# Mutating an antibody Fv against an ABM domain protein

The target is an ABM domain-containing protein from the Bacteroidota/Chlorobiota group.

Target sequence: MSIEYIRFKIGEEHQFNFVQAIREACKIIAAYPECLNYEIIQCEEDTTLFVWRIAWTSTDAHLNGFRKDKIFEPFYQLMQPFISFIQEMNHYNKIV

Starting Fv, with each chain numbered sequentially: VH: DVKLVESGGGLVKPGGSLKLSCAASGFTFNYDFLSWVRQTPEKRLEWVAIIDGFVNGIYYSDSVKGRFTISRDNAKNTLYLQMSSLKSEDTAMYYCTRFSYSEETLKPKSYWGQGTSVTVSS VL: DIQMTQSPASLSASVGETVTITCRASGNINKYLAWYQQKQGKSPQLLVYNANELIDGVPSRFSGSGSGTQYSLKINSLQPEDFGSYYCQHHSSASLTFGGGTKLEIK

Predicted structure:
Amino acid sequence: MSIEYIRFKIGEEHQFNFVQAIREACKIIAAYPECLNYEIIQCEEDTTLFVWRIAWTSTDAHLNGFRKDKIFEPFYQLMQPFISFIQEMNHYNKIV
Amino acid sequence: DVKLVESGGGLVKPGGSLKLSCAASGFTFNYDFLSWVRQTPEKRLEWVAIIDGFVNGIYYSDSVKGRFTISRDNAKNTLYLQMSSLKSEDTAMYYCTRFSYSEETLKPKSYWGQGTSVTVSS
Amino acid sequence: DIQMTQSPASLSASVGETVTITCRASGNINKYLAWYQQKQGKSPQLLVYNANELIDGVPSRFSGSGSGTQYSLKINSLQPEDFGSYYCQHHSSASLTFGGGTKLEIK
């Protein structure tokens, strides 16, 4: 199991549209068999900070499965306007 | 197919109350932004209220804040607008709306019902 | 709330003409602007989103443009089915304010 963390910094003027886009993107990713679960969370101390946590069956399933599947294009088009706000995007192994 | 059907409109006196309903089908009700928009007799479009189905975020226009309440019943796939302290300015056709994206093309889609008429008159 | 000022309020044009409708926002809306068309007796239909993104099935004779506080909808080579009312709406926040509308009538 591989955990993807995507950290965004989203100014207030973009948050309404960011939230709408990411919810539509979540509908797409939830339909993909190798996506185990997901959540999107907002920082309490700084409301411009968001984290998208996605659990994949493996890093390979994400990078060589989902990203190469035709379903990726609709997902990418939804998120493309917000890619420049990404602070971090990495895969993590679950230790505990 | 996405379908939105409004009901509950009618004639009401100033200061009165009405509850509008929007029966929804053809989509996952829990996650979408649903809203009420009204069109006045002068043909102006005015947003009224939004409910965010995922986090229960609720937003009202200043003209209705404190008087109207938007709510939803997921079991019945129904959106509501409870209207209180009605004024003549609230006379309008009330539309239930949904905003979404096309699965085929990724472009936004806006779905509107046919509307329900509310007349506030002495 | 951001106010939307739409002009003109009404417009007469002939088939084949090109028309432009404008919207001004009271503050920066970052291209978060939609255009709607409403035909007589029908509910509004979304034409343009994010200032310049045409919705599926909308003819290429429609185009949206603008940034900051000033936006336009252009209709080239008007067709009979283009007559009706047009509205802009910002979507930069949950306060989804509409413009006052433009009635496009056949000359």

All structures and outcomes here come from computation, not from experiment.

## Trial 1: heavy Phe54→Tyr

Heavy Phe54→Tyr improves predicted affinity over the starting Fv. Both rings lie against target Arg23 from CDR-H2. Tyrosine adds a hydroxyl that may suit this charged neighbor, though no new hydrogen bond appears. This variant becomes the parent sequence.

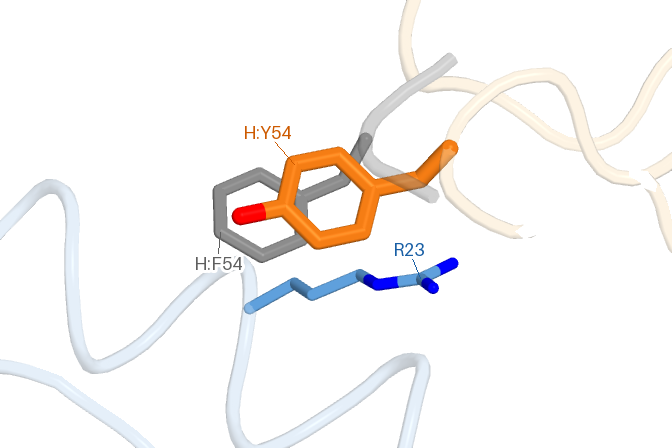
Heavy Phe54→Tyr beside target Arg23, with the old side chain gray, the new one orange and target residues blue. Here and below, any dashes link polar atoms that lie close in one sampled model; the text goes by what most predictions agree on, which may be fewer bonds.

## Trial 2: heavy Tyr31→Arg and light Tyr49→Leu

When it comes to heavy Tyr31→Arg with light Tyr49→Leu, modelled binding gets much worse. In CDR-H1, heavy 31 trades a glancing contact with target Arg23 for one with Lys27, while light framework position 49 loses its faint touch on target Asn17. Such marginal contacts hardly explain so large a drop. The parent sequence stands.

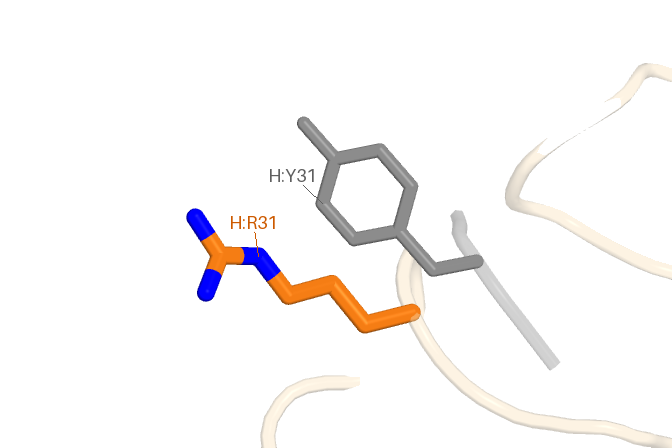
Heavy Tyr31→Arg, with no target residue near enough to draw.

## Trial 3: heavy Tyr101→Asn and light Ala94→Leu

Our model suggests that heavy Tyr101→Asn with light Ala94→Leu hinders recognition. In CDR-H3, heavy Tyr101 rests against target Glu24 and Leu78; asparagine gains a backbone hydrogen bond to Glu24 but loses Leu78. Heavy Asp32 also approaches Glu24, pairing like charges. Light 94 meets target Phe16 either way. Lost hydrophobic contact is a plausible cause, but the mutations are not separated, and neither is kept.

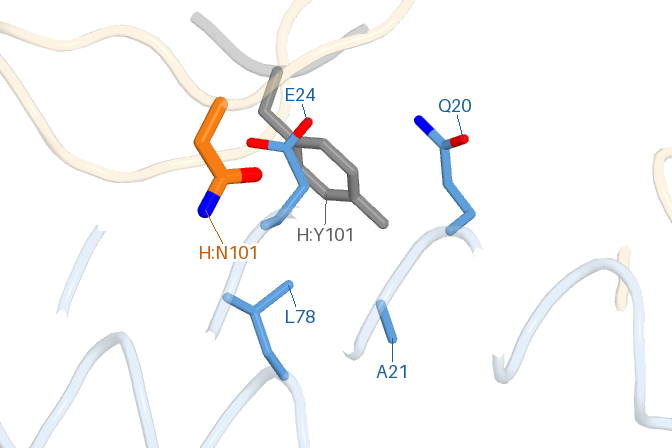
Heavy Tyr101→Asn near target Gln20, Ala21, Glu24 and Leu78.

## Trial 4: light Ser92→Arg

With light Ser92→Arg, predicted affinity stays about level with the parent sequence. This CDR-L3 serine only grazes target Glu13, Phe16 and Asn17, whereas arginine lies along Glu13 and forms a salt bridge with target Glu12. Surface salt bridges often barely repay the cost of displacing water, which may apply here. Serine stays.

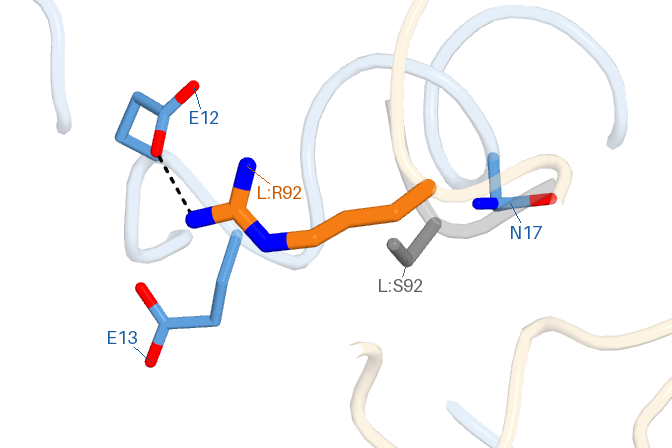
Light Ser92→Arg near target Glu12, Glu13 and Asn17.

## Trial 5: heavy Leu34→Ile and heavy Ser102→Asp

For heavy Leu34→Ile with heavy Ser102→Asp, computed binding gets better. Neither position, in CDR-H1 and CDR-H3 respectively, touches the target consistently before or after, so contacts do not explain the gain. An effect on loop shape is possible. Both mutations join the parent sequence.

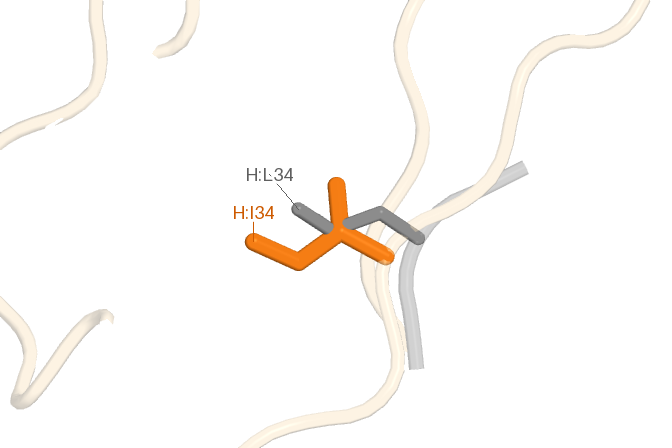
Heavy Leu34→Ile, with no target residue within drawing range.

## Trial 6: heavy Phe33→Leu

The model suggests that heavy Phe33→Leu weakens recognition. The CDR-H1 phenylalanine spans target Phe16 and Gln20, but leucine reaches only Phe16, and heavy Ile50 loses its own contact with that residue. The broad ring probably fills this space better, and it is retained.

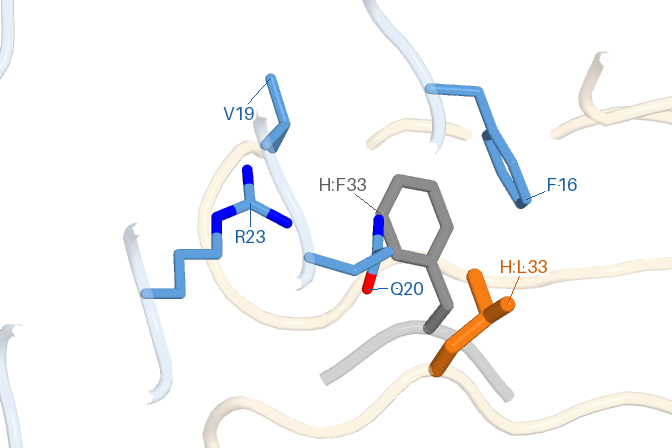
Heavy Phe33→Leu among target Phe16, Val19, Gln20 and Arg23.

## Trial 7: heavy Tyr31→Ile and light Tyr49→Trp

Heavy Tyr31→Ile with light Tyr49→Trp lowers predicted affinity. Heavy 31 still skims target Arg23, while light 49 keeps a faint contact with target Asn17 and loses one with Gln20. These small shifts say little about the cause. Both tyrosines remain.

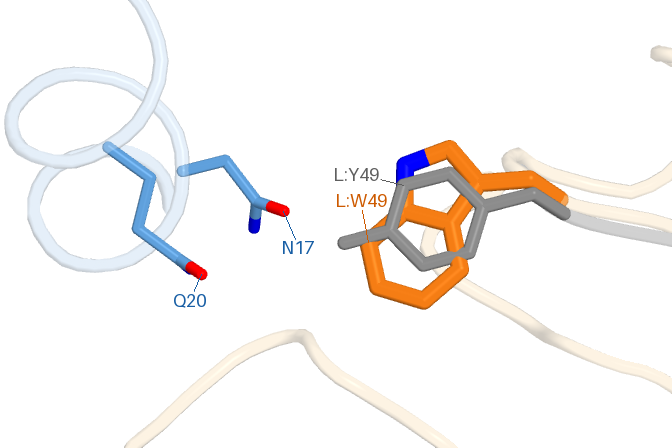
Light Tyr49→Trp near target Asn17 and Gln20.

## Trial 8: light Tyr32→Phe

Now, for light Tyr32→Phe, modelled binding gets far worse. In CDR-L1, the tyrosine hydrogen-bonds to target His14 and nestles against His14 and Asn17. Without its hydroxyl, the Fv cannot be placed reliably on the target. That suggests an important hydrogen bond, although the new contacts are unknown. The mutation is dropped.

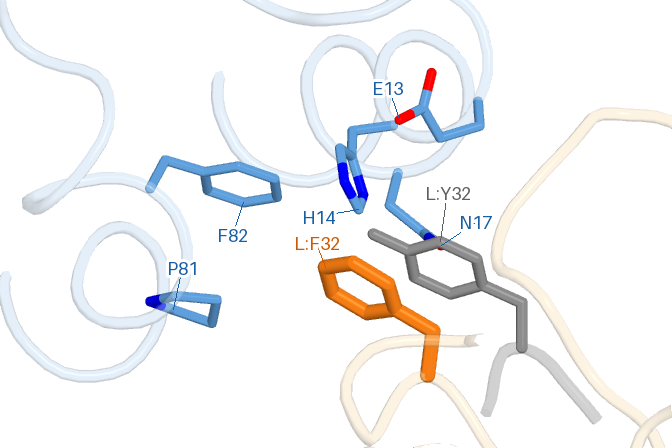
Light Tyr32→Phe near target Glu13, His14, Asn17, Pro81 and Phe82.

## Trial 9: heavy Phe33→Tyr and light Tyr32→Phe

Our model suggests that heavy Phe33→Tyr with light Tyr32→Phe severely hinders recognition. Again no dependable binding arrangement emerges. The light mutation does this alone, so we cannot tell whether a hydroxyl on heavy 33 suits target Phe16 and Gln20. The parent sequence is unchanged.

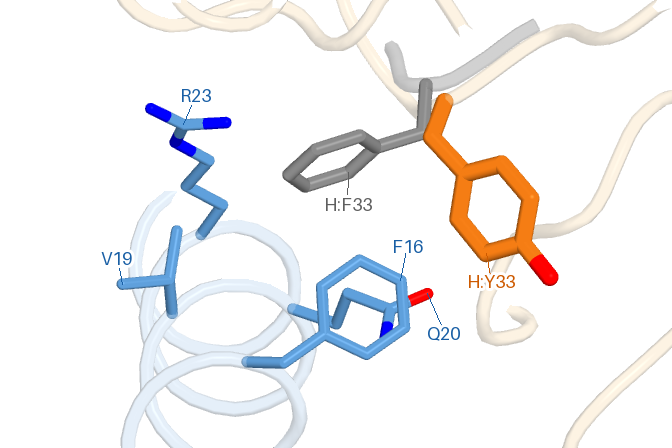
Heavy Phe33→Tyr, overlaid on the earlier design's pose, near target Phe16, Val19, Gln20 and Arg23.

## Trial 10: heavy Leu106→Tyr and light Ser92→Gln

Predicted affinity rises with heavy Leu106→Tyr and light Ser92→Gln. In CDR-H3, tyrosine keeps leucine's contacts with target Ile28 and Pro74 and extends to Glu24, plausibly suiting a patch that is partly hydrophobic and partly polar. Light Gln92 settles against target Glu13, which serine only brushed. Heavy Arg98 also no longer sits close to the like-charged target Lys27. Either mutation could be responsible, and both enter the parent sequence.

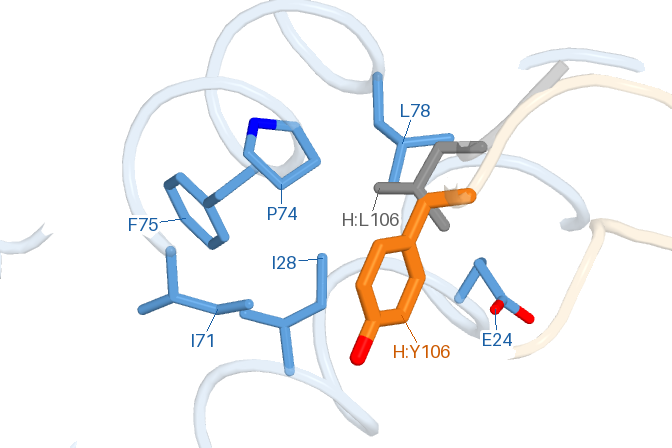
Heavy Leu106→Tyr among target Glu24, Ile28, Ile71, Pro74, Phe75 and Leu78.

## Trial 11: heavy Tyr101→Ser

As for heavy Tyr101→Ser, computed binding gets worse. Serine hydrogen-bonds to target Glu24 through its backbone and side chain, and heavy Ser100 joins in, but contact with target Leu78 disappears. Like charges also draw together: heavy Asp32 with target Glu24, and heavy Arg98 with target Lys27. The added hydrogen bonds apparently cannot replace the ring, so tyrosine stays.

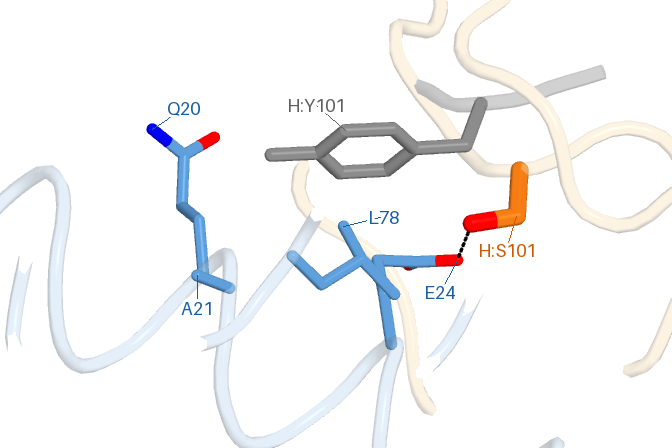
Heavy Tyr101→Ser near target Gln20, Ala21, Glu24 and Leu78.

## Trial 12: heavy Tyr54→Leu and heavy Tyr101→Leu

The model suggests that heavy Tyr54→Leu with heavy Tyr101→Leu greatly impairs recognition. Heavy Leu54 still meets target Arg23, but has no aromatic face for it. Heavy Leu101 keeps target Glu24 and Leu78, adding Ile28 and a backbone hydrogen bond to Glu24, yet the same like-charge pairs appear. Reaching Leu78 is evidently not enough to rescue this variant. Both mutations are discarded.

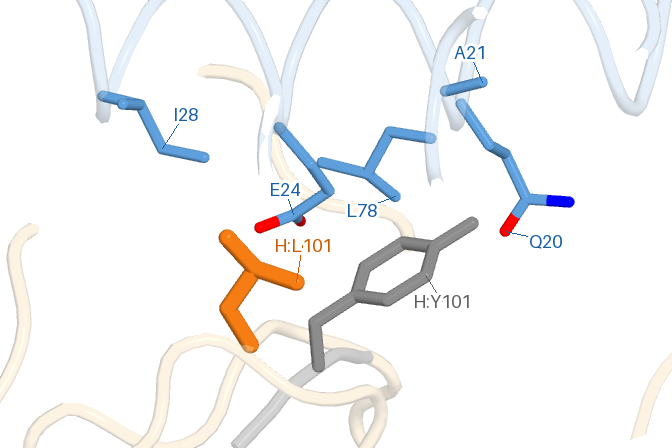
Heavy Tyr101→Leu near target Gln20, Ala21, Glu24, Ile28 and Leu78.

## Trial 13: heavy Tyr101→Leu and heavy Tyr106→Phe

Heavy Tyr101→Leu with heavy Tyr106→Phe sharply reduces predicted affinity. Heavy Leu101 behaves as before, while heavy Phe106 keeps target Ile28 and Pro74 but exchanges Glu24 for Ile71. Their separate effects are unknown. Still, every replacement of heavy Tyr101 brings heavy Asp32 near target Glu24, so this ring may help hold the loops in a favorable position. Neither mutation is kept.

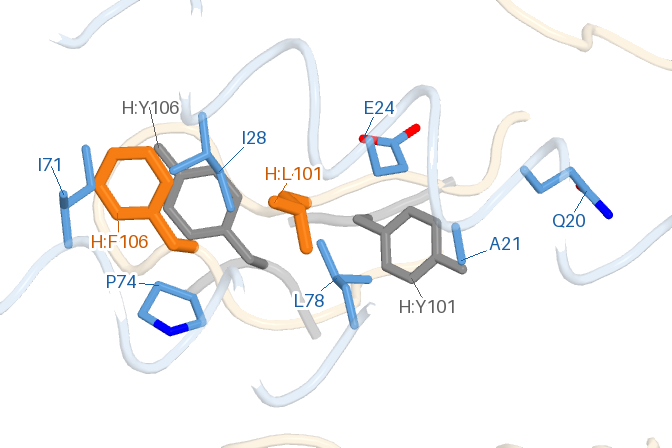
Heavy Tyr101→Leu and Tyr106→Phe near target Gln20, Ala21, Glu24, Ile28, Ile71, Pro74 and Leu78.

## Trial 14: heavy Asp32→Glu and light Ser93→Asn

When it comes to heavy Asp32→Glu with light Ser93→Asn, modelled binding stays roughly where it was. The longer CDR-H1 acid turns a marginal contact with target Lys27 into a salt bridge, but heavy Arg98 also nears that lysine, perhaps offsetting it. Light 93 only grazes target Phe16 in either form. The parent sequence stands.

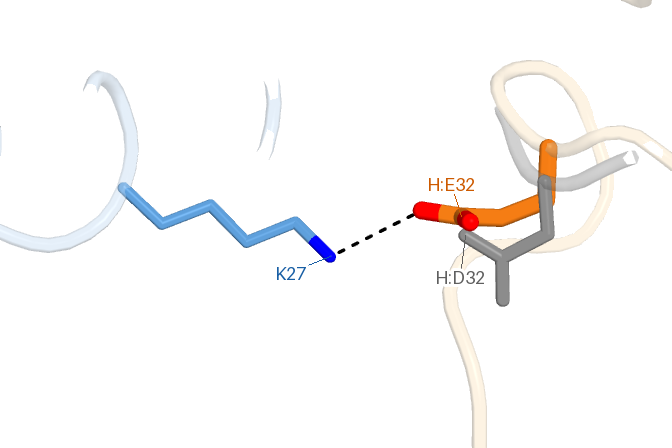
Heavy Asp32→Glu beside target Lys27.

## Trial 15: light His91→Leu

Our model suggests that light His91→Leu strongly hinders recognition. This CDR-L3 histidine hydrogen-bonds to target Asn17 through both backbone and side chain; leucine keeps only the backbone bond. Heavy Ile50 and light Ala94 also lose target Phe16, hinting that histidine steadies the surrounding interface. It is retained.

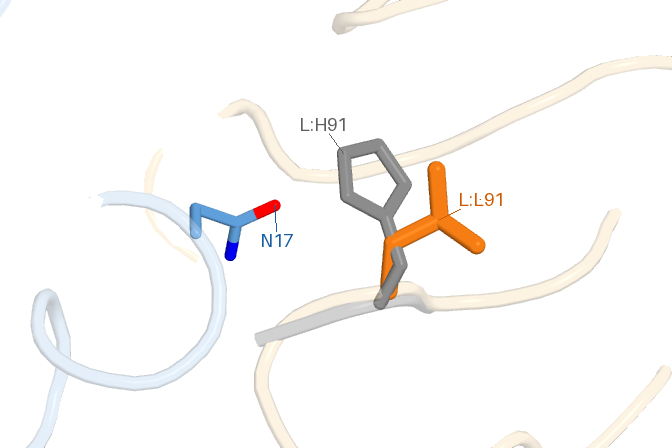
Light His91→Leu beside target Asn17.

## Trial 16: light His91→Tyr

Light His91→Tyr diminishes predicted affinity. Tyrosine keeps the backbone bond and leans against target Asn17, but lacks histidine's side-chain hydrogen bond. Its ring may partly compensate, which would fit a milder loss than with leucine. Histidine stays.

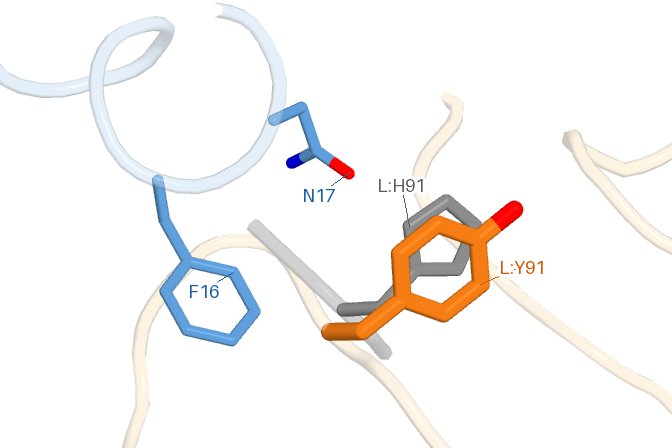
Light His91→Tyr near target Phe16 and Asn17.

## Trial 17: light Tyr32→Ala

With light Tyr32→Ala, computed binding gets far worse. Alanine has neither the ring that covers target His14 and Asn17 nor the hydroxyl that bonds to His14, and the complex can no longer be modelled with confidence. The mutation is dropped.

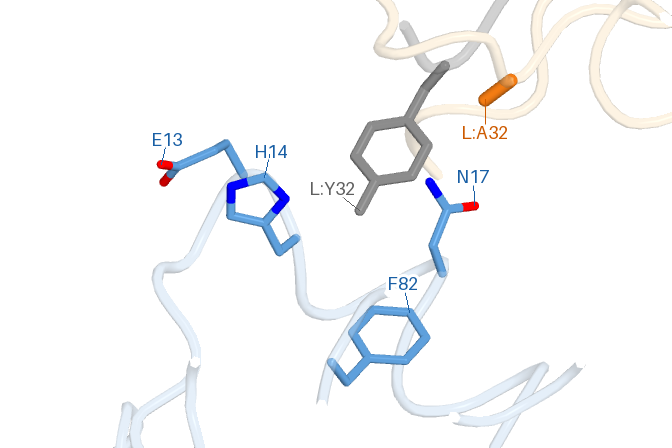
Light Tyr32→Ala near target Glu13, His14, Asn17 and Phe82.

## Trial 18: light Tyr32→Phe

The model suggests that light Tyr32→Phe, now in the updated parent sequence, greatly weakens recognition. This time the ring remains against target His14 and Asn17, while the hydrogen bond to His14 is gone. That points more directly to the hydroxyl as the missing feature. Tyrosine is kept.

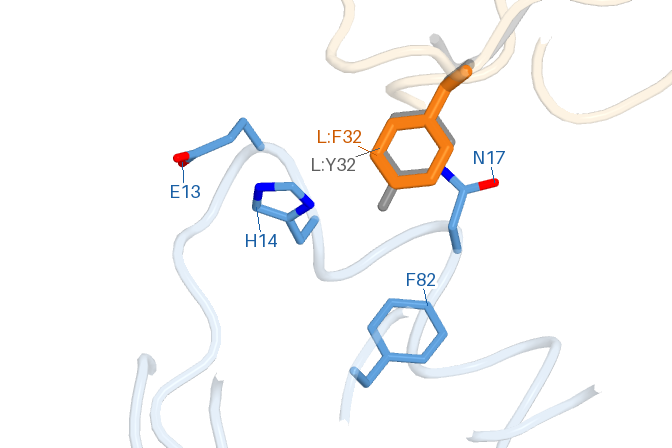
Light Tyr32→Phe near target Glu13, His14, Asn17 and Phe82.

## The final design and what the target favors

The best design comes from trial 10 and carries heavy Leu34→Ile, Phe54→Tyr, Ser102→Asp and Leu106→Tyr, plus light Ser92→Gln. Its interface is modelled confidently, and it is predicted to bind far better than the starting Fv.

Final sequence: VH: DVKLVESGGGLVKPGGSLKLSCAASGFTFNYDFISWVRQTPEKRLEWVAIIDGYVNGIYYSDSVKGRFTISRDNAKNTLYLQMSSLKSEDTAMYYCTRFSYDEETYKPKSYWGQGTSVTVSS VL: DIQMTQSPASLSASVGETVTITCRASGNINKYLAWYQQKQGKSPQLLVYNANELIDGVPSRFSGSGSGTQYSLKINSLQPEDFGSYYCQHHQSASLTFGGGTKLEIK

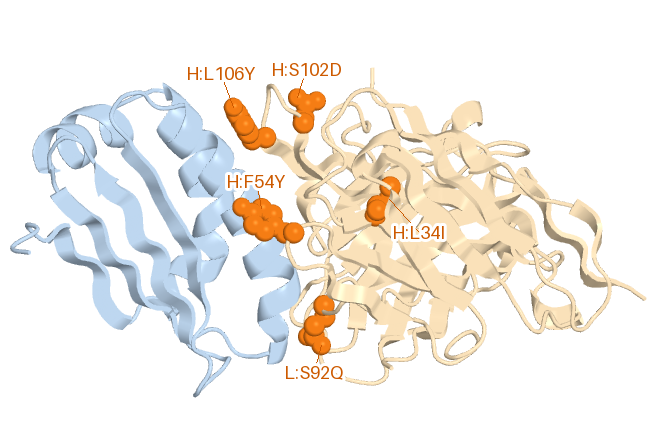
The final complex, with the target pale blue, the Fv pale orange and mutated side chains as orange spheres.

On the light chain, the predictions favor precise polar partners for the target's helical surface: Tyr32 for target His14, and His91 for target Asn17. Light Ala94 and Leu96, with heavy Phe33 and Ile50, provide hydrophobic surroundings for target Phe16.

On the heavy chain, they favor aromatic rings: Phe33 across target Phe16 and Gln20, Tyr54 against target Arg23 beside the salt bridge from heavy Asp52, and Tyr101 across target Glu24 and Leu78. Heavy Tyr106, over target Glu24, Ile28 and Pro74, is supported only in combination with light Gln92.

The predictions argue against removing the side-chain hydrogen bonds of light Tyr32 and His91, or shrinking heavy Phe33 and Tyr101, even in exchange for new hydrogen bonds. Variants that add a salt bridge to target Glu12 or Lys27 bring no clear predicted gain.